Student: The target is a bacterial GIY-YIG domain-containing protein: MVYFVYIIQSDKDGSYYIGYTSDLEERVERHNQGRSAFTRSKAPWKLIYQEFFSSKSEAMRRENERKRKKTRAYIDSLVRASRA

The starting antibody Fv is: VH: EVQLVESGGGLVQPGGSLRLSCAASGFTFSNFWMNWVRQAPGKGLEWVGEIGNEVNNYTTHYAESVKGRFTISRDDSKNSLYLQMNSLKTEDTAVYYCARLGVLRNVSPNENLNKAPWGQGTTVTVSS VL: DIVMTQTPLSLSVTPGQPASISCKSSQSLQIDPDLNVLNWVLQKPGQSPQRLIYEASYRDSGVPDRFSGSGSGTDFTLKISRVEAEDVGVYYCMQLLGLPTFGQGTKLEIK

Computed backbone of the complex, before any changes:
């Protein structure tokens, strides 16, 4: 089972949302279709960062780490480093 | 497997133009940022520029030494990366590589992310 | 631009002996406690560059375990525990935190 920690950015106001999922394409589509209350008002969203894990506990720990830091500078650094 | 193949190098006079191509295979080209890196004879590696993927609006960045003269583009439907070089100078003489310069270890499980492919290079000689 | 400084620029080693290459960056490459955006690249004679180490310490597939990367922040080291003839070439560190930049390169030769 593969798990993803991801960051999406609003095209509307540039804000970030950090999440975790086992199906990345489906989850990003869900955000853009307004099917998640936390992100609906700021659609459309673009996927700017992803990181995959084979362990659910590693993914959850990484998601919490990314959410705790929250700064735009930190997220910008991750996006530049991923250049995927 | 994962492969990048450059072409289009040659001999050109100062002030001239040349267009390099890079054909990609063995990975989902459209998902990745792509780079040009050059190496002048007997010298080290010098990053030339990059182009992002569609999600990043195909944003480009260039080394100061080439800004305004070189343009990077891509065609995801052809798995191809391009470098348009204008107003060439003798200092641009180098082997030019296209490359995927590497990423965080865990970016995508469906790609061979432990590969950071470089092409074989194509030689550009700018000489009168 | 982030400046990458390698030492030494040239290294001559007897086969079977260790080698060590230092790379220093003009600013920290550390995003997280376990994440430094630093790669090591080898260019063997007559060949294209190839990545050896990513994230400062992770070996690429197929890279022998005699190669190891270490360091964090601004100071990084590539070590070869026992140099072999096939290790000849130029080693570059490079950073991906900002616009990509390379160190000057370290030429490794066999004595």
């Amino acid at each position: 089972m593969v798990y993803f920690v991801y960051i999406i950015q609003s095209d509307k106001d540039g804000s970030y949302y950090i999440g975790y999922t086992s199906d990345l394409e489906e989850r990003v589509e869900r955000h853009n279709q307004g099917r998640s209350a936390f992100t609906r008002s700021k659609a459309p969203w673009k996927l700017i960062y992803q990181e995959f894990f084979s362990s659910k506990s590693e993914a959850m720990r990484r998601e919490n780490e990314r959410k705790r830091k929250k700064t735009r500078a930190y997220i910008d650094s991750l996006v530049r480093a991923s250049r995927a | 497997e994962v492969q990048l193949v450059e072409s289009g190098g040659g001999l050109v006079q100062p002030g001239g133009s040349l267009r390099l191509s890079c054909a990609a295979s063995g990975f989902t080209f459209s998902n990745f940022w792509m780079n040009w890196v050059r190496q002048a004879p007997g010298k080290g590696l010098e990053w030339v520029g990059e182009i992002g993927n569609e999600v990043n609006n195909y944003t480009t960045h260039y080394a100061e030494s080439v800004k305004g003269r070189f343009t990077i583009s891509r065609d995801d439907s052809k798995n191809s990366l391009y470098l348009q070089m204008n107003s060439l100078k003798t200092e641009d003489t180098a082997v030019y590589y296209c490359a995927r310069l590497g990423v965080l270890r865990n970016v995508s499980p469906n790609e061979n992310l432990n590969k950071a492919p470089w092409g074989q290079g194509t030689t550009v000689t700018v000489s009168s | 631009d982030i400046v990458m400084t390698q030492t030494p620029l040239s290294l001559s080693v007897t086969p079977g002996q260790p080698a060590s290459i230092s790379c220093k960056s003009s600013q920290s490459l550390q995003i997280d406690p376990d994440l430094n955006v630093l790669n090591w690249v080898l260019q063997k004679p007559g060949q294209s560059p190839q990545r050896l180490i990513y994230e400062a310490s992770y070996r690429d597939s197929g890279v022998p375990d005699r190669f190891s990367g270490s360091g964090s922040g601004t100071d990084f080291t590539l070590k070869i525990s026992r140099v072999e003839a096939e290790d000849v070439g130029v080693y570059y560190c490079m950073q991906l935190l900002g616009l990509p930049t390379f160190g000057q390169g370290t030429k490794l030769e066999i004595k």

Tutor: All structures and changes in binding here come from computer predictions, with nothing measured at the bench.

Student: Numbering each chain sequentially, what does heavy Val103→Gly + heavy Arg105→Pro + light Gly98→Ser do?

Tutor: It ranks worse than the starting design, which remains the parent. Originally, heavy Val103 grazes target Ala81, heavy Arg105 lies near the similarly charged target Arg62, and light Gly98 makes a backbone hydrogen bond to target Arg83. Removing a repulsion sounds helpful, but the candidate has no reliable modelled pose, so the cause of the loss is unclear.

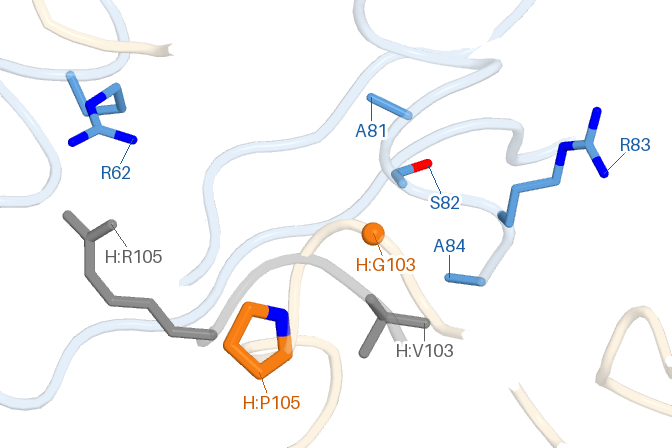
Heavy Val103→Gly + heavy Arg105→Pro near target Arg62 and Ala81 to Ala84, with old side chains gray, new ones orange and target residues blue. Here and below, any dashes link polar atoms that lie close in one sampled model; the text counts only contacts that most of the models share.

Student: What about heavy Phe32→Tyr + light Ile31→Trp + light Leu99→Thr?

Tutor: This also ranks worse. In the parent, heavy Phe32 rests on target Ala84, light Ile31 fits against target Tyr74, Ser77 and Leu78, and light Leu99 has no lasting contact. Tryptophan may be too bulky for that helical patch, though the new contacts are uncertain and no mutation is isolated.

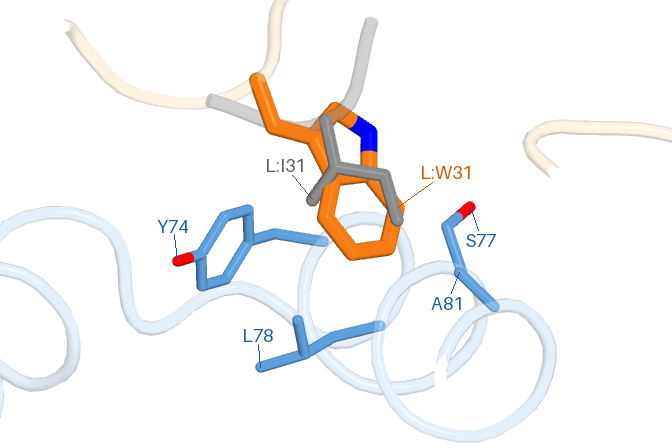
Light Ile31→Trp beside target Tyr74, Ser77, Leu78 and Ala81.

Student: And heavy Arg105→Tyr + heavy Asn106→Phe + light Leu97→Glu?

Tutor: That is expected to reduce affinity greatly. Heavy Asn106, in CDR-H3, lies against target Phe52 on a strand, and their backbones share a hydrogen bond. Light Leu97 just brushes target Ser77 and Arg80. Adjacent aromatic rings might disturb the backbone pairing, but the candidate cannot be placed well enough to tell.

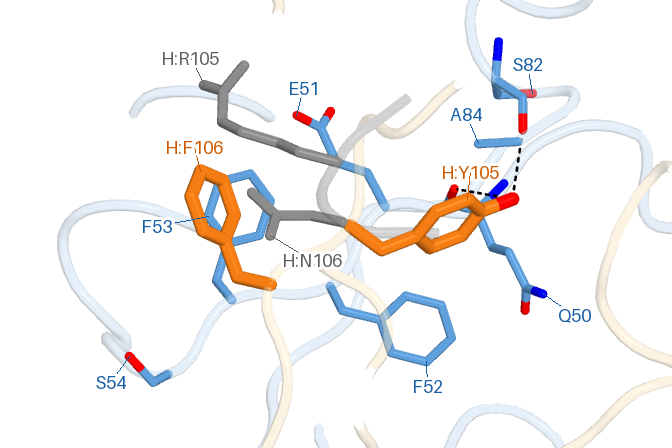
Heavy Arg105→Tyr + heavy Asn106→Phe along target Gln50 to Ser54.

Student: How does heavy Phe32→Glu + heavy Leu113→Val fare?

Tutor: It ranks about the same, so the parent stays. Glutamate gives up the contact of heavy Phe32 with target Ala84, while heavy position 113 has no steady partner before or after. That ring contact apparently matters little in this parent.

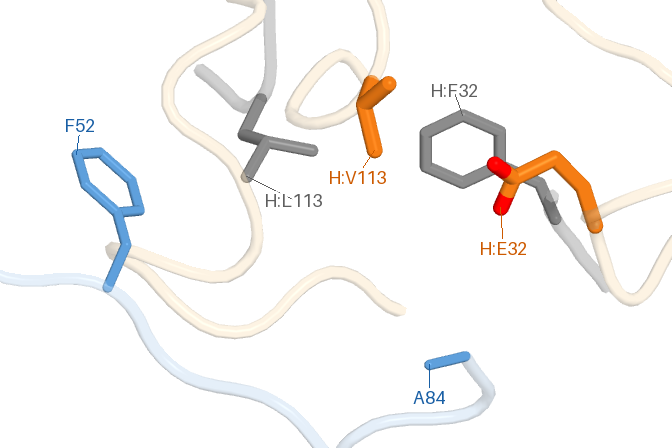
Heavy Phe32→Glu + heavy Leu113→Val with target Phe52 and Ala84.

Student: What happens with heavy Gly102→Phe + heavy Val107→Tyr + light Val37→Tyr?

Tutor: The candidate ranks worse. Target Ala81 is lightly touched by heavy Gly102 and more firmly by light Val37, while heavy Val107 meets target Ala84 and makes a backbone hydrogen bond to target Gln50. Large rings could crowd the space around that alanine, although no dependable pose confirms it.

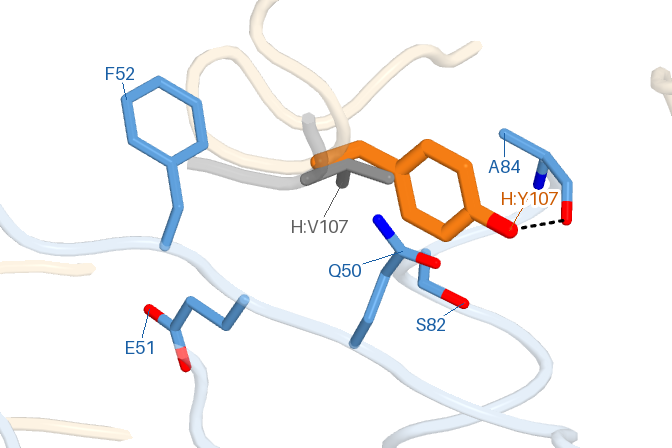
Heavy Val107→Tyr near target Gln50, Phe52, Ser82 and Ala84.

Student: And heavy Asn56→Phe + heavy Val107→Phe + light Ile31→Leu?

Tutor: This ranks far better and becomes the parent. In CDR-H2, heavy Asn56 hardly reached target Val79, whereas phenylalanine covers both target Ile48 and Val79. Heavy Phe107 keeps the backbone hydrogen bond to target Gln50 and now leans on that residue in place of target Ala84. Light Leu31 holds target Ser77 and Leu78 but loses Tyr74. Burying more hydrophobic surface is a plausible reason for the gain, though the credit belongs to the set.

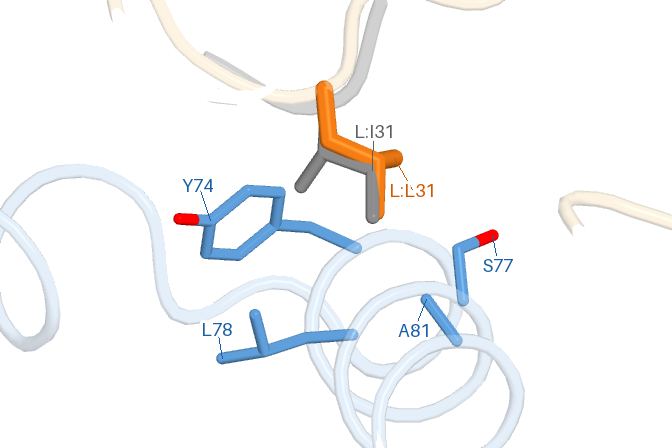
Light Ile31→Leu beside target Tyr74, Ser77, Leu78 and Ala81.

Student: What does heavy Ser108→Leu + light Leu31→Trp do?

Tutor: It is expected to reduce affinity sharply. Heavy Ser108 only skims target Phe52, and light Leu31 sits against target Ser77 and Leu78. Their replacements cannot be positioned reliably. Both candidates with tryptophan at light 31 lose ground, which suggests limited room there, but each carries other mutations.

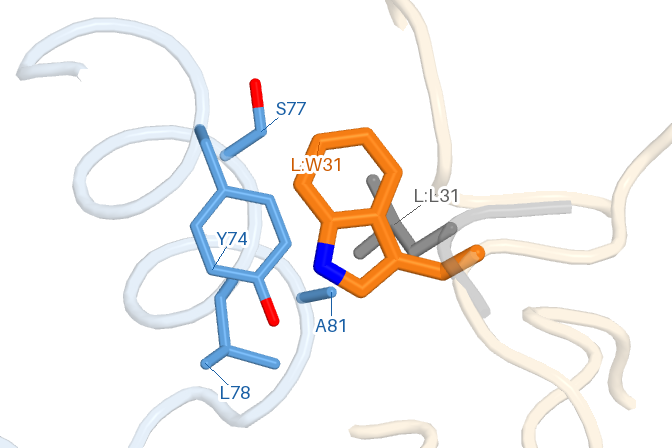
Light Leu31→Trp with target Tyr74, Ser77, Leu78 and Ala81.

Student: How about heavy Val55→Leu + heavy Asn106→Val?

Tutor: That pair ranks far worse. Heavy Val55 nestles against target Lys46 with a backbone hydrogen bond, and heavy Asn106 pairs with target Phe52. Both mutations alter residues that grip target strands, so a changed shape could unsettle either grip. Without a trustworthy pose, that remains a guess.

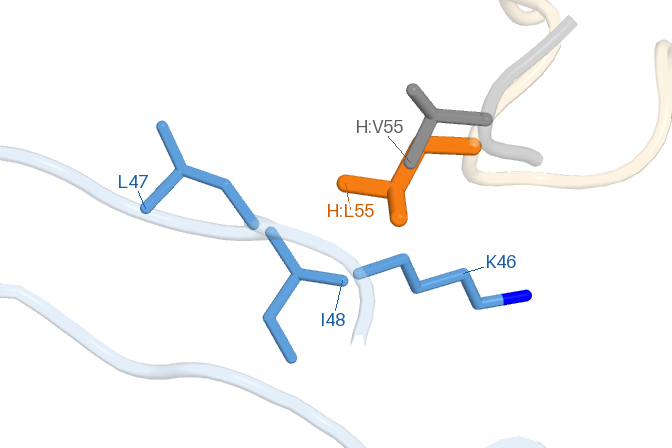
Heavy Val55→Leu, laid onto the parent's pose, beside target Lys46, Leu47 and Ile48.

Student: And heavy Ser108→Asp + light Asp32→Ile + light Val37→Trp?

Tutor: It too ranks far worse. Light Asp32, in CDR-L1, forms salt bridges with target Arg66 and Lys69 and a hydrogen bond with target Tyr74. An isoleucine side chain can supply none of these. The new arrangement is uncertain, however, and a charge near target Phe52 or extra bulk at target Ala81 could also contribute.

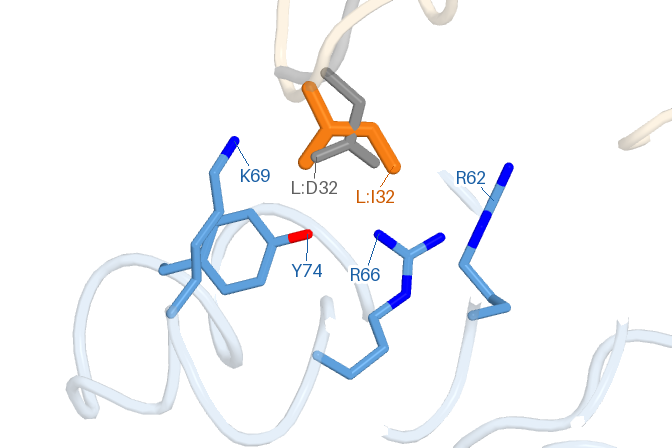
Light Asp32→Ile, laid onto the parent's pose, among target Arg62, Arg66, Lys69 and Tyr74.

Student: What comes of heavy Gly52→Arg + light Leu96→Val + light Gly98→Ser?

Tutor: These are expected to enhance affinity, and all are carried forward. The local contacts do not explain why. Heavy Arg52 brings a like charge near target Arg80, light Val96 trades packing on target Ala84 for glancing contacts with Arg80 and Ala81, and light 98 still only brushes target Arg80. Elsewhere, heavy Phe32 gains target Arg83 and heavy Trp33 gains target Val79 and Arg80, while light Asp32 loses its bridge to target Lys69. The benefit may come from that resettling against the helix.

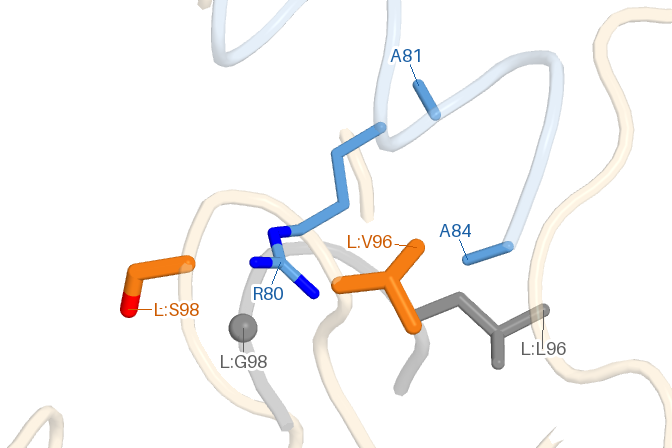
Light Leu96→Val + light Gly98→Ser near target Arg80, Ala81 and Ala84.

Student: What about heavy Leu104→Gln + light Leu31→Thr?

Tutor: The ranking is essentially unchanged, and the parent is kept. Heavy Gln104 retains the packing on target Tyr49 and Ser82 and the backbone bond to target Ala81, but no longer packs against that alanine. Light Thr31 keeps target Ser77 while losing Lys69, Tyr74 and Leu78, and light Leu97 loses its hydrogen bond to target Ser77. Both mutated sites seem to tolerate a polar side chain.

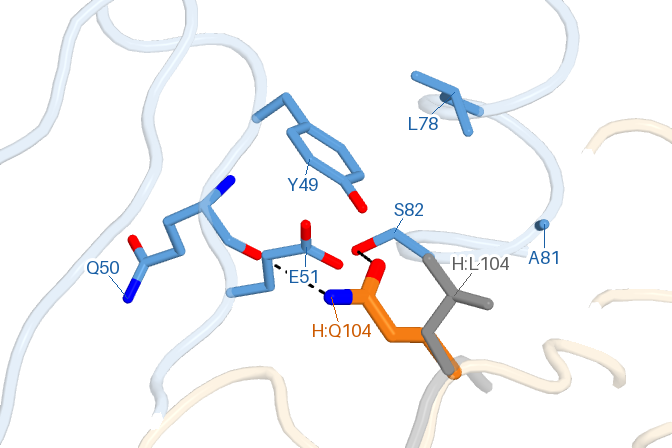
Heavy Leu104→Gln among target Tyr49, Gln50, Ala81 and Ser82.

Student: And heavy Arg105→Pro + heavy Asn106→Arg?

Tutor: This candidate ranks better and takes over as parent. Heavy 105 has no stable contact either way. Heavy Arg106 preserves the packing and backbone pairing with target Phe52, and adds packing and a salt bridge with target Glu51. That attraction probably outweighs its closeness to target Arg62. Proline may also stiffen the loop, and the two effects cannot be separated.

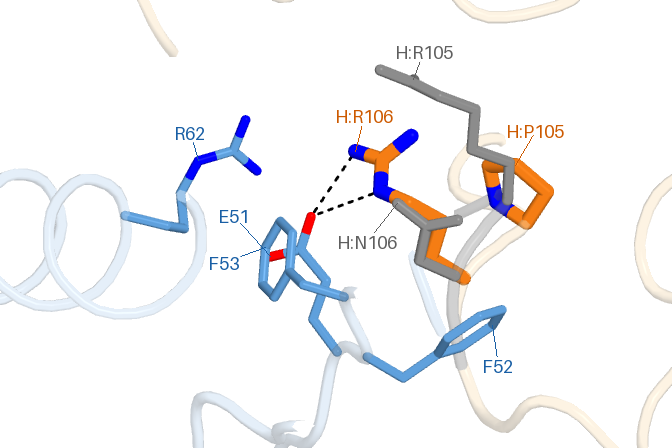
Heavy Arg105→Pro + heavy Asn106→Arg beside target Glu51, Phe52, Phe53 and Arg62.

Student: How does heavy Pro109→Glu + light Val37→Trp compare?

Tutor: It ranks far worse. Heavy Pro109 sits on a hydrophobic cluster of target Val2, Phe4 and Phe52. Glutamate makes no steady contact there, as one might expect of a charge facing a greasy patch. Light Trp37 still meets target Ala81, but heavy Leu104 loses its backbone bond to that residue, and heavy Phe32 and Phe56 come off target Arg83. Small gains elsewhere apparently fail to compensate, and either mutation could be responsible.

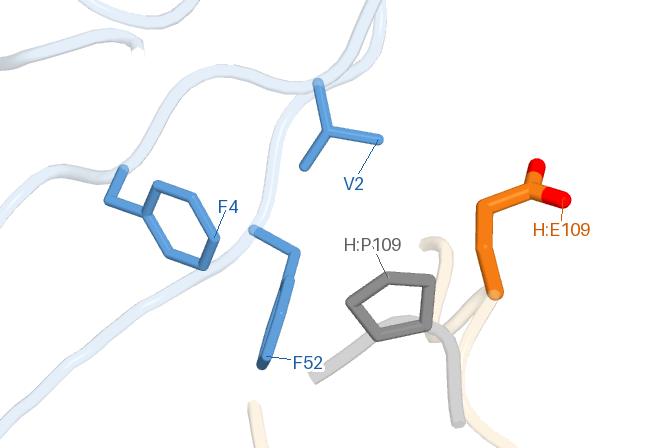
Heavy Pro109→Glu facing target Val2, Phe4 and Phe52.

Student: What does heavy Val103→Gly + heavy Arg106→Gly do?

Tutor: Together they are expected to reduce affinity substantially. Heavy Gly103 keeps the backbone bond to target Ala81. Heavy Gly106, though, loses the salt bridge to target Glu51 and the pairing with target Phe52, which it now scarcely touches. Heavy Pro109 also slips off target Phe4. The contacts point toward heavy 106, but both glycines could loosen the loop.

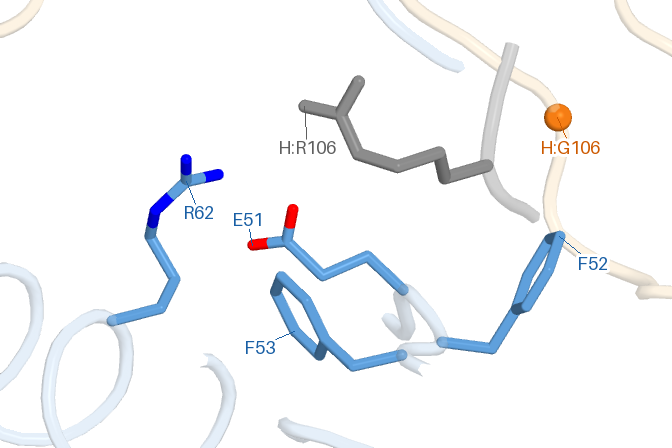
Heavy Arg106→Gly with target Glu51, Phe52, Phe53 and Arg62.

Student: And heavy Val55→Thr + heavy Phe107→Gln?

Tutor: That ranks worse, so the parent stands. Heavy Thr55 gains a backbone hydrogen bond to target Lys46 but loses target Ile48. Heavy Gln107 keeps the backbone bond to target Gln50 and adds hydrogen bonds to target Ser82, yet gives up the ring's packing on target Gln50 and Arg83. Heavy Phe32 and Arg106 lose some packing too. The added polar bonds seem not to repay the lost surface contact.

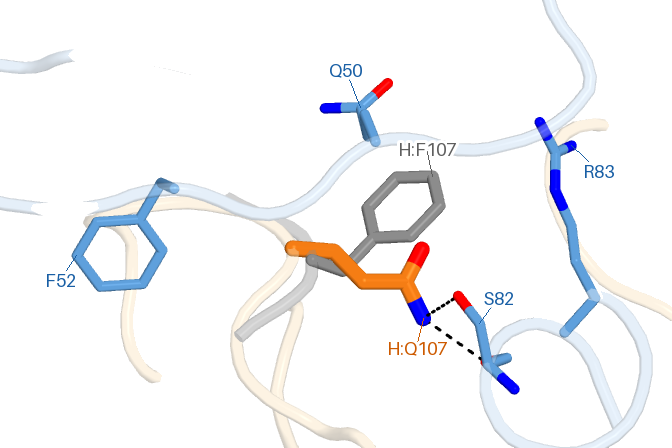
Heavy Phe107→Gln among target Gln50, Phe52, Ser82 and Arg83.

Student: Which design is best overall?

Tutor: The current parent, which ranks far better than the start. It carries heavy Gly52→Arg + Asn56→Phe + Arg105→Pro + Asn106→Arg + Val107→Phe, and light Ile31→Leu + Leu96→Val + Gly98→Ser.

Its sequence is: VH: EVQLVESGGGLVQPGGSLRLSCAASGFTFSNFWMNWVRQAPGKGLEWVGEIRNEVFNYTTHYAESVKGRFTISRDDSKNSLYLQMNSLKTEDTAVYYCARLGVLPRFSPNENLNKAPWGQGTTVTVSS VL: DIVMTQTPLSLSVTPGQPASISCKSSQSLQLDPDLNVLNWVLQKPGQSPQRLIYEASYRDSGVPDRFSGSGSGTDFTLKISRVEAEDVGVYYCMQVLSLPTFGQGTKLEIK

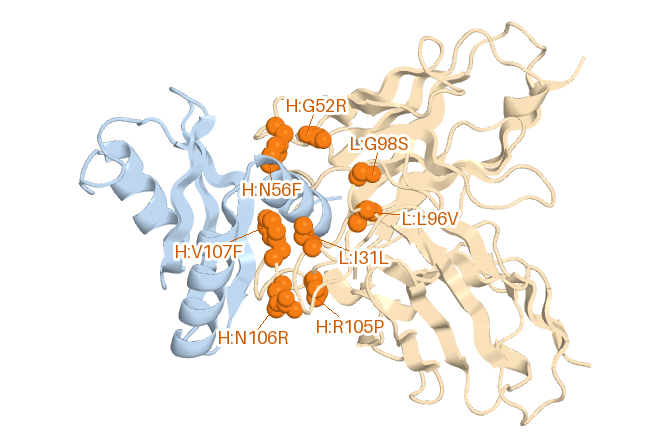
The whole final complex, with the target pale blue, the binder pale orange and side chains that differ from the start as orange spheres.

Student: So what does this target want from a binder?

Tutor: Along the strands, the predictions favor a CDR-H3 that keeps its backbone bonds to target Gln50 and Phe52. They prefer arginine at heavy 106 for target Glu51, phenylalanine at heavy 107, and proline at heavy 109 on the hydrophobic cluster. Nonpolar heavy Val55 and Phe56 cover target Ile48.

On the helices, they favor aromatic heavy Phe32 and Trp33 around target Arg83, with acidic heavy Glu50 facing target Arg80 and light Asp32 facing target Arg66 and Lys69. Modest side chains suit light 31 and 37.

They disfavor large aromatics at those two light positions, extra glycines in CDR-H3, glutamate at heavy 109, and swapping packing for polar contacts at heavy 55 and 107. Since every candidate combines mutations, each single-position preference is an inference.